Side-chain swaps in a minibinder against a universal stress protein

The target was a universal stress protein from Methanomicrobia.

Target sequence: MTNSKLFEKILIATDGSEKNKSAVEEAVKIARACGSTVYAVYVMDESLMKSAVEVPIAENLYRRIRDEGEEAVNRVKESAQGVNLETFILSGRPARVITEFAEQKAVDLIVVGTQGKSGIERFLLGSVADEVIRNADCPVLAIKSRK

Starting binder sequence: SDEDEEEDEELDEILENKLFFFLVFKEKPSKEALEKIRKLFEKVDKMNIVGGDPLYPLLKEGPQEAIKKAIKKLKKDLKR

None of these binders was made or assayed, and all structures and binding effects are predictions.

The first trial made the swap Glu16Asp in the binder's first helix. The predicted effect was neutral, so the starting design remained the parent, the best design so far and the basis for the next trial. Aspartate is one carbon shorter than glutamate, yet it kept the salt bridge to target Arg122 and the backbone hydrogen bonds to target Lys144 and Lys147. The extra reach appeared unnecessary.

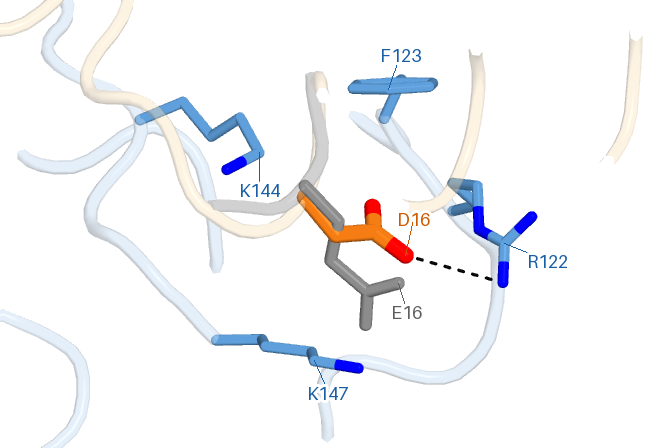
Glu16Asp, with the old side chain in gray, the new one in orange, and target Arg122, Phe123, Lys144 and Lys147 in blue. Only one of the repeated predictions is pictured each time, with dashes for its possible hydrogen bonds; the text follows the consensus of the predictions, so the two can differ.

The second trial combined Leu19Arg/Phe21Tyr/Phe22Leu, in and just before the binder's first strand, and had a negative predicted effect. Arg19 formed a salt bridge and Tyr21 a hydrogen bond with target Glu26, but Arg19 also brought its positive charge near target Arg146. Leu22 kept the backbone pairing with target Ala142 while losing the phenylalanine's contact with target Thr114, and binder Glu16 lost its salt bridge. The new polar bonds apparently did not repay these costs.

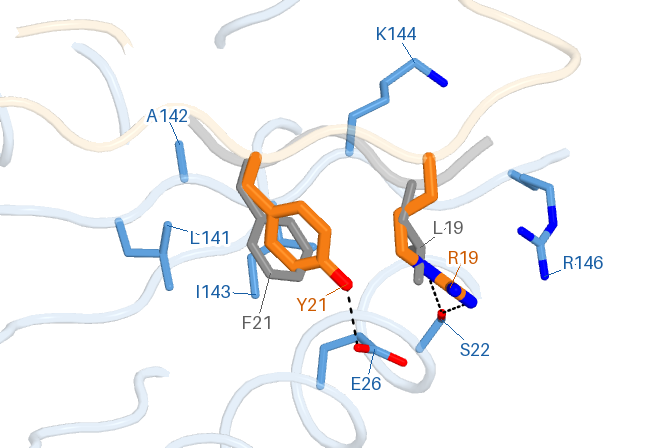
Leu19Arg and Phe21Tyr near target Glu26, Leu141, Ile143 and Arg146.

For Asp12Tyr/Leu19Lys/Leu23Val/Leu40Trp, the third trial, the predicted effect was strongly negative. In the parent, Leu23 rested against target Leu141, and Leu40, in the second helix, against target Phe7 and Cys34. Shrinking one leucine and enlarging the other may have spoiled this hydrophobic fit. However, the variant could not be placed reliably on the target, so no single swap could be blamed.

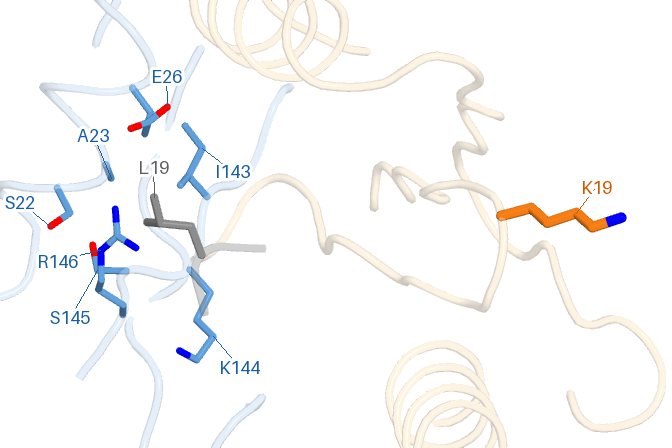
Leu19Lys, overlaid on the parent's pose, near target Ser22, Glu26 and Arg146.

The fourth trial introduced Phe20Leu in the first strand. Its predicted effect was positive, and the variant became the parent. Both residues paired with the backbone of target Lys144 and lay against that lysine, so the local contacts did not explain the gain. Nearby, binder Glu16 gained a salt bridge to target Lys147 and binder Leu19 reached target Ala23, suggesting that the smaller side chain let the segment settle differently.

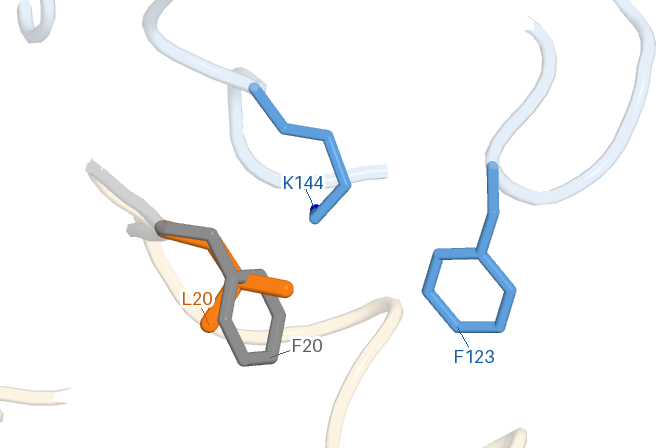
Phe20Leu beside target Phe123 and Lys144.

Leu23Tyr/Asp45Gln/Pro63Gln followed in the fifth trial, with a strongly negative predicted effect. No dependable model of the complex emerged. Binder Asp45 had only grazed target Glu26, whereas Leu23 had met target Leu141, and Pro63, at the start of the third helix, had fitted against target Asp130, Ile133 and Arg134. Larger, more polar residues at those latter two positions were plausible causes, though neither was isolated.

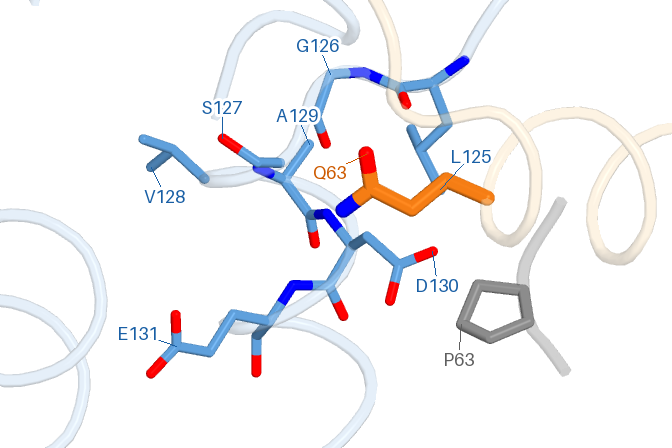
Pro63Gln, overlaid on the parent's pose, beside the target segment from Leu125 to Glu131.

The sixth trial made Asp12Ala/Asn17Leu/Phe22Val/Ile67Leu, and the predicted effect was again strongly negative. Asp12 had formed a salt bridge with target Arg122 and touched target Phe123, and alanine did neither. Binder Glu9, Leu15 and Glu16 also lost contacts with that target loop, while Val22 no longer reached target Thr114. Leu67 and its neighbors gained contact with target Leu124, which seemingly could not make up for a loosened first helix.

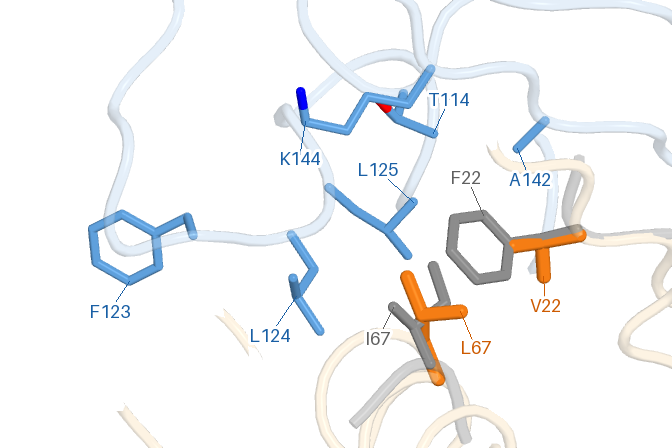
Phe22Val and Ile67Leu among target Thr114, Phe123, Leu124, Leu125 and Ala142.

In the seventh trial, Leu20Phe/Asp45Asn/Gln64Leu produced a large negative predicted effect. Gln64, in the third helix, had hydrogen-bonded to the backbone of target Phe123 and Leu125, which a leucine side chain cannot do. Asn45 gained a hydrogen bond to target Glu26, but the salt bridges from binder Glu9 and Asp12 to target Arg122 disappeared. Because the trial also reversed the favorable swap at position 20, the loss could not be assigned to Gln64Leu alone.

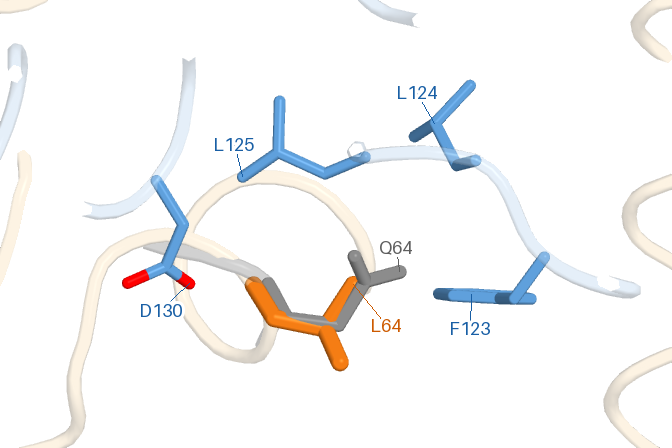
Gln64Leu beside target Phe123, Leu124, Leu125 and Asp130.

The eighth trial, Lys28Glu/Val44Phe/Val50Gly, was neutral in its predicted effect, and the parent was retained. Binder positions 28 and 50 lay in loops and had no lasting contact with the target before or after. In the second helix, Val44 had touched target Lys29 and Ile30, while Phe44 touched target Ile30 and Ala33. The larger ring seemed to trade one contact for another of similar worth.

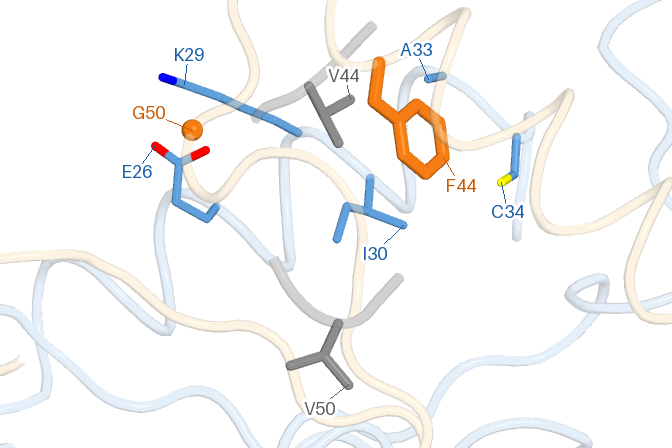
Val44Phe and Val50Gly, shown with target Lys29, Ile30 and Ala33.

Pro63His stood alone in the ninth trial, and its predicted effect was negative. Histidine kept the proline's target neighbors and added a hydrogen bond to target Asp130, but binder Leu19 lost touch with target Ala23, as did binder Phe22 with target Thr114. Proline is compact and suits the first turn of a helix, so a bulkier replacement may have shifted how the binder sat.

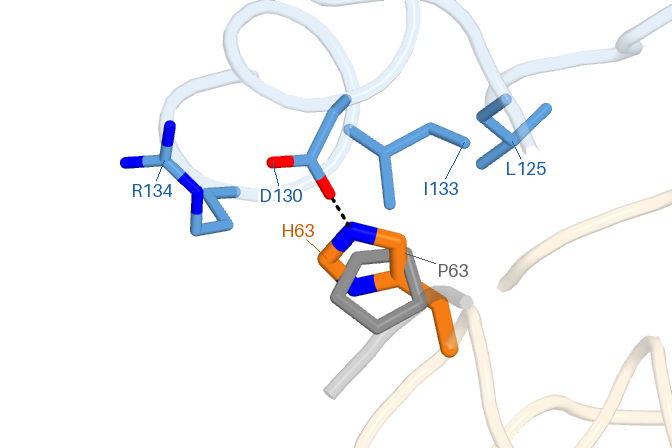
Pro63His near target Leu125, Asp130, Ile133 and Arg134.

The tenth trial brought together Phe22His/Lys26Met/Lys36Ile. The predicted effect was strongly negative, and the binder's placement was too uncertain to read new contacts. The swaps put a polar ring where Phe22 had met target Thr114, replaced a loop lysine that had hydrogen-bonded to the backbone of target Ile133 and Arg134, and changed the residue lying against target Leu6. Any of these could have contributed.

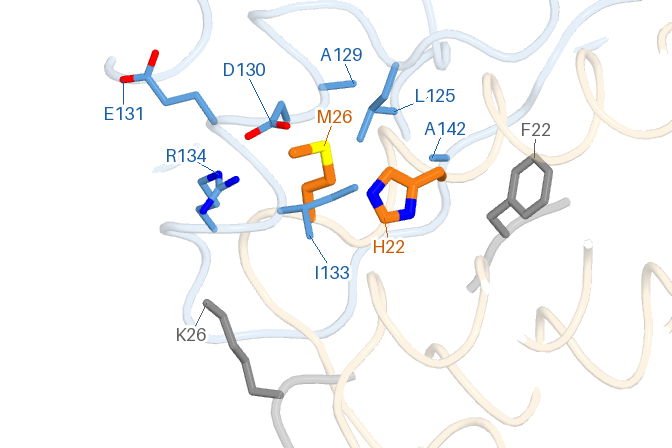
Phe22His and Lys26Met, overlaid on the parent's pose, with target Leu125, Ile133, Arg134 and Ala142.

With Phe22Trp/Lys26Gln/Val44Ile, the eleventh trial also gave a strongly negative predicted effect. Ile44 kept the valine's contacts, but Trp22 lost target Thr114 despite its size, and Gln26 only brushed the target where lysine had made hydrogen bonds. The first helix also lost contacts with target Arg122 and Phe123. Leucine, valine, histidine and tryptophan at binder position 22 had now all appeared in poorer variants, suggesting a preference for phenylalanine, although each came with other swaps.

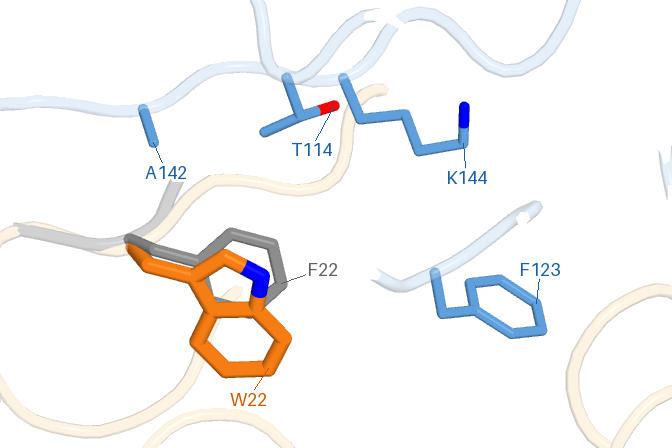
Phe22Trp among target Thr114, Phe123, Ala142 and Lys144.

The twelfth trial made Lys18Met/Pro57Ile/Gly62Asp. The predicted effect was positive, and all three swaps passed into the parent. Gly62, in the loop before the third helix, had scarcely reached target Arg134, whereas Asp62 formed a salt bridge with it, despite lying near the like charge of target Asp130. Met18 kept the backbone hydrogen bond to target Lys144. Ile57 stayed off the target, though nearby binder Leu59 now met target Ile133. The salt bridge was a plausible source of the gain, but it was not tested separately.

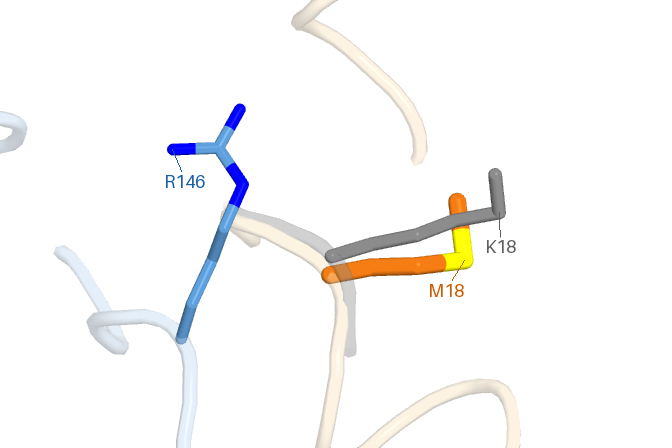
Lys18Met beside target Arg146.

In the thirteenth trial, Glu16Asp/Asp45Phe/Asp53Ala/Tyr56Phe had a positive predicted effect and became the next parent. Asp45 had made no stable contact, while Phe45 lay against Glu26, Lys29 and Ile30 of a target helix. An aromatic ring can cover both an isoleucine and the carbon stems of charged residues, and this swap also removed an acid from the vicinity of target Glu26. Binder positions 53 and 56 stayed off the interface, and Glu16Asp had been neutral in the starting design. Phe45 was therefore a likely contributor, although the gain belonged to the set.

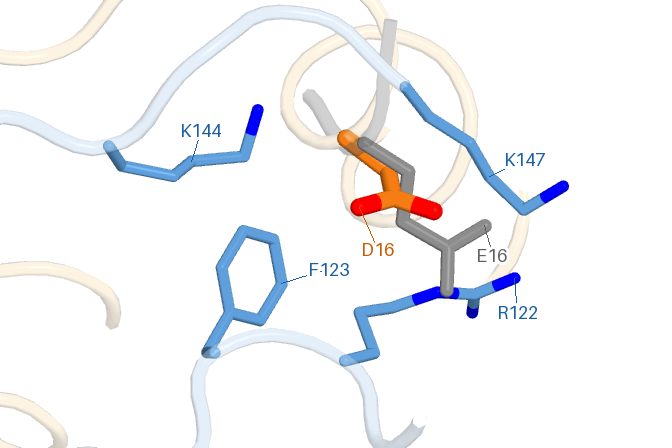
Glu16Asp with target Arg122, Phe123, Lys144 and Lys147.

The fourteenth trial, Gln64Asn, had essentially no predicted effect and was not carried forward. The shorter amide lost the hydrogen bond to the backbone of target Phe123, but kept the one to target Leu125 and nestled against target Leu124 and Leu125. This partial hold on the loop appeared sufficient.

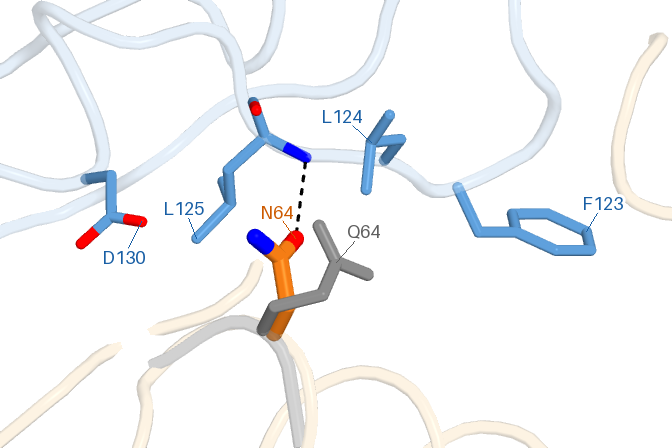
Gln64Asn beside target Phe123, Leu124 and Leu125.

The fifteenth trial combined Leu20Ile/Ile37Phe/Phe45Asp/Glu61Asp, for a negative predicted effect. Ile20 preserved the contacts with target Lys144, Phe37 preserved those with target Leu6 and Phe7, and Asp61 merely skimmed target Arg134. The clearest change was at binder position 45, where aspartate gave up the ring's contacts with the target helix. This supported the value of Phe45 without proving it.

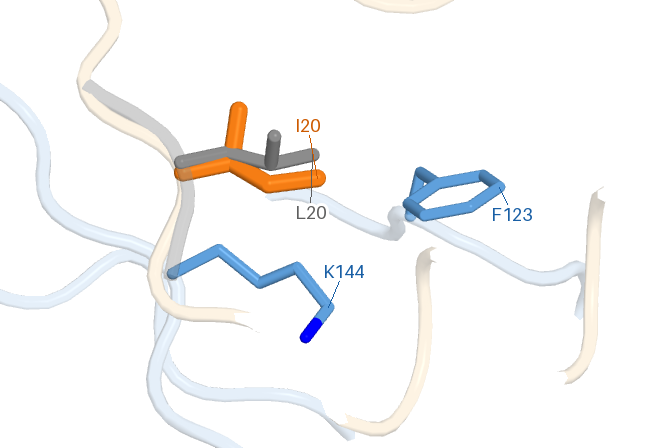
Leu20Ile beside target Phe123 and Lys144.

For Phe45Tyr, the sixteenth trial, the predicted effect was neutral, and the parent kept its phenylalanine. Tyrosine hydrogen-bonded to both the side chain and the backbone of target Glu26, but no longer lay against target Lys29 and Ile30. Polar contacts apparently replaced nonpolar ones at about equal value.

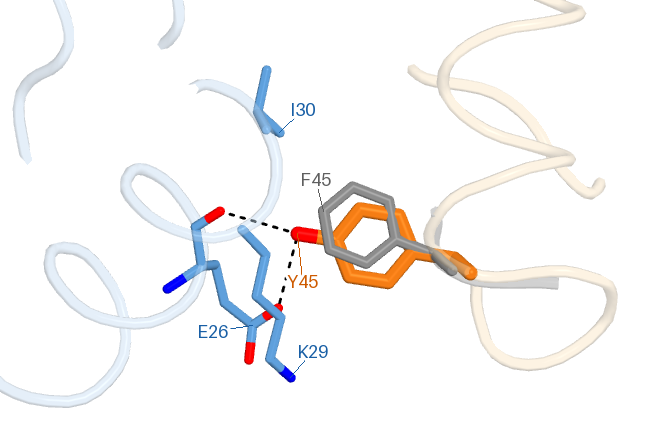
Phe45Tyr beside target Glu26, Lys29 and Ile30.

The seventeenth trial placed Asn17Glu at the end of the first helix. Its predicted effect was negligible, leaving the parent unchanged. An acid might seem well suited to target Lys144, Arg146 and Lys147, but glutamate, like asparagine, made only glancing contact with them and formed no salt bridge.

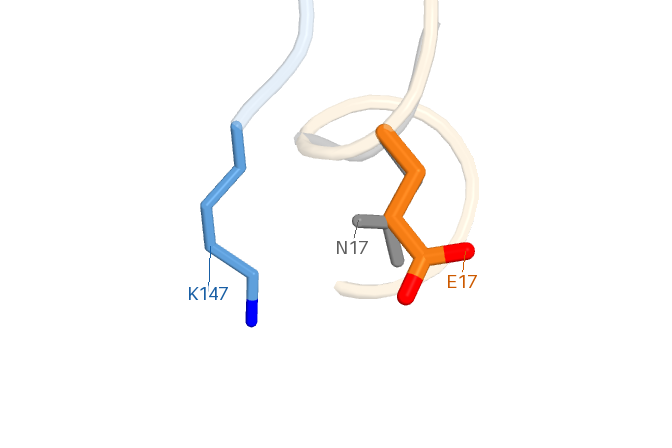
Asn17Glu near target Lys147.

The best design overall came from the thirteenth trial. It carried Glu16Asp/Lys18Met/Phe20Leu/Asp45Phe/Asp53Ala/Tyr56Phe/Pro57Ile/Gly62Asp, whose combined predicted effect relative to the start was strongly positive, and its interface was modelled with confidence.

Final binder sequence: SDEDEEEDEELDEILDNMLLFFLVFKEKPSKEALEKIRKLFEKVFKMNIVGGAPLFILLKEDPQEAIKKAIKKLKKDLKR

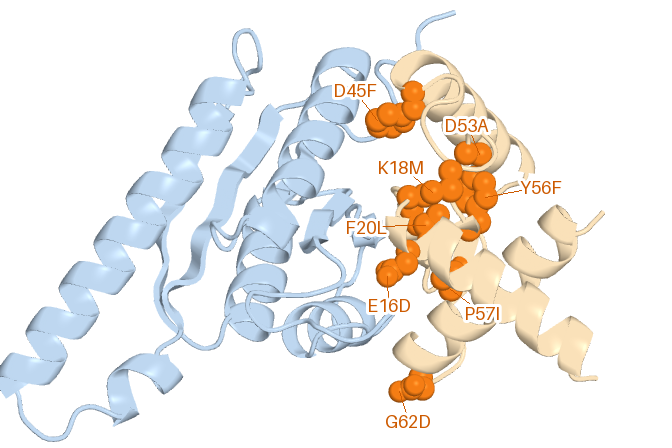
The final complex, with the target in pale blue, the binder in pale orange and the side chains that differ from the start as orange spheres.

Against this target, the predictions favored a binder strand whose residues 20, 22 and 24 paired with the backbone of target Lys144, Ala142 and Val140. Leucine was preferred to phenylalanine at binder position 20, and every variant that replaced Phe21, Phe22 or Leu23 fared worse, though always alongside other swaps. The second helix supplied hydrophobic side chains at positions 37, 40, 41 and 44 for the surface around target Leu6, Phe7 and Ile30. At binder position 45, an aromatic ring appeared preferable to an acid, with phenylalanine and tyrosine about equal.

Around this core, the favored designs had acids at binder positions 12 and 16 facing target Arg122, and Asp62 facing target Arg134. They kept a compact proline at position 63, along with Lys26 and an amide at position 64 to hydrogen-bond to the target's backbone. The predictions argued against added bulk at position 63 and, less directly, against a positive charge at position 19 near target Arg146, loosening the first helix from target Arg122 and Phe123, or gaining a hydrogen bond at the expense of the strand's fit.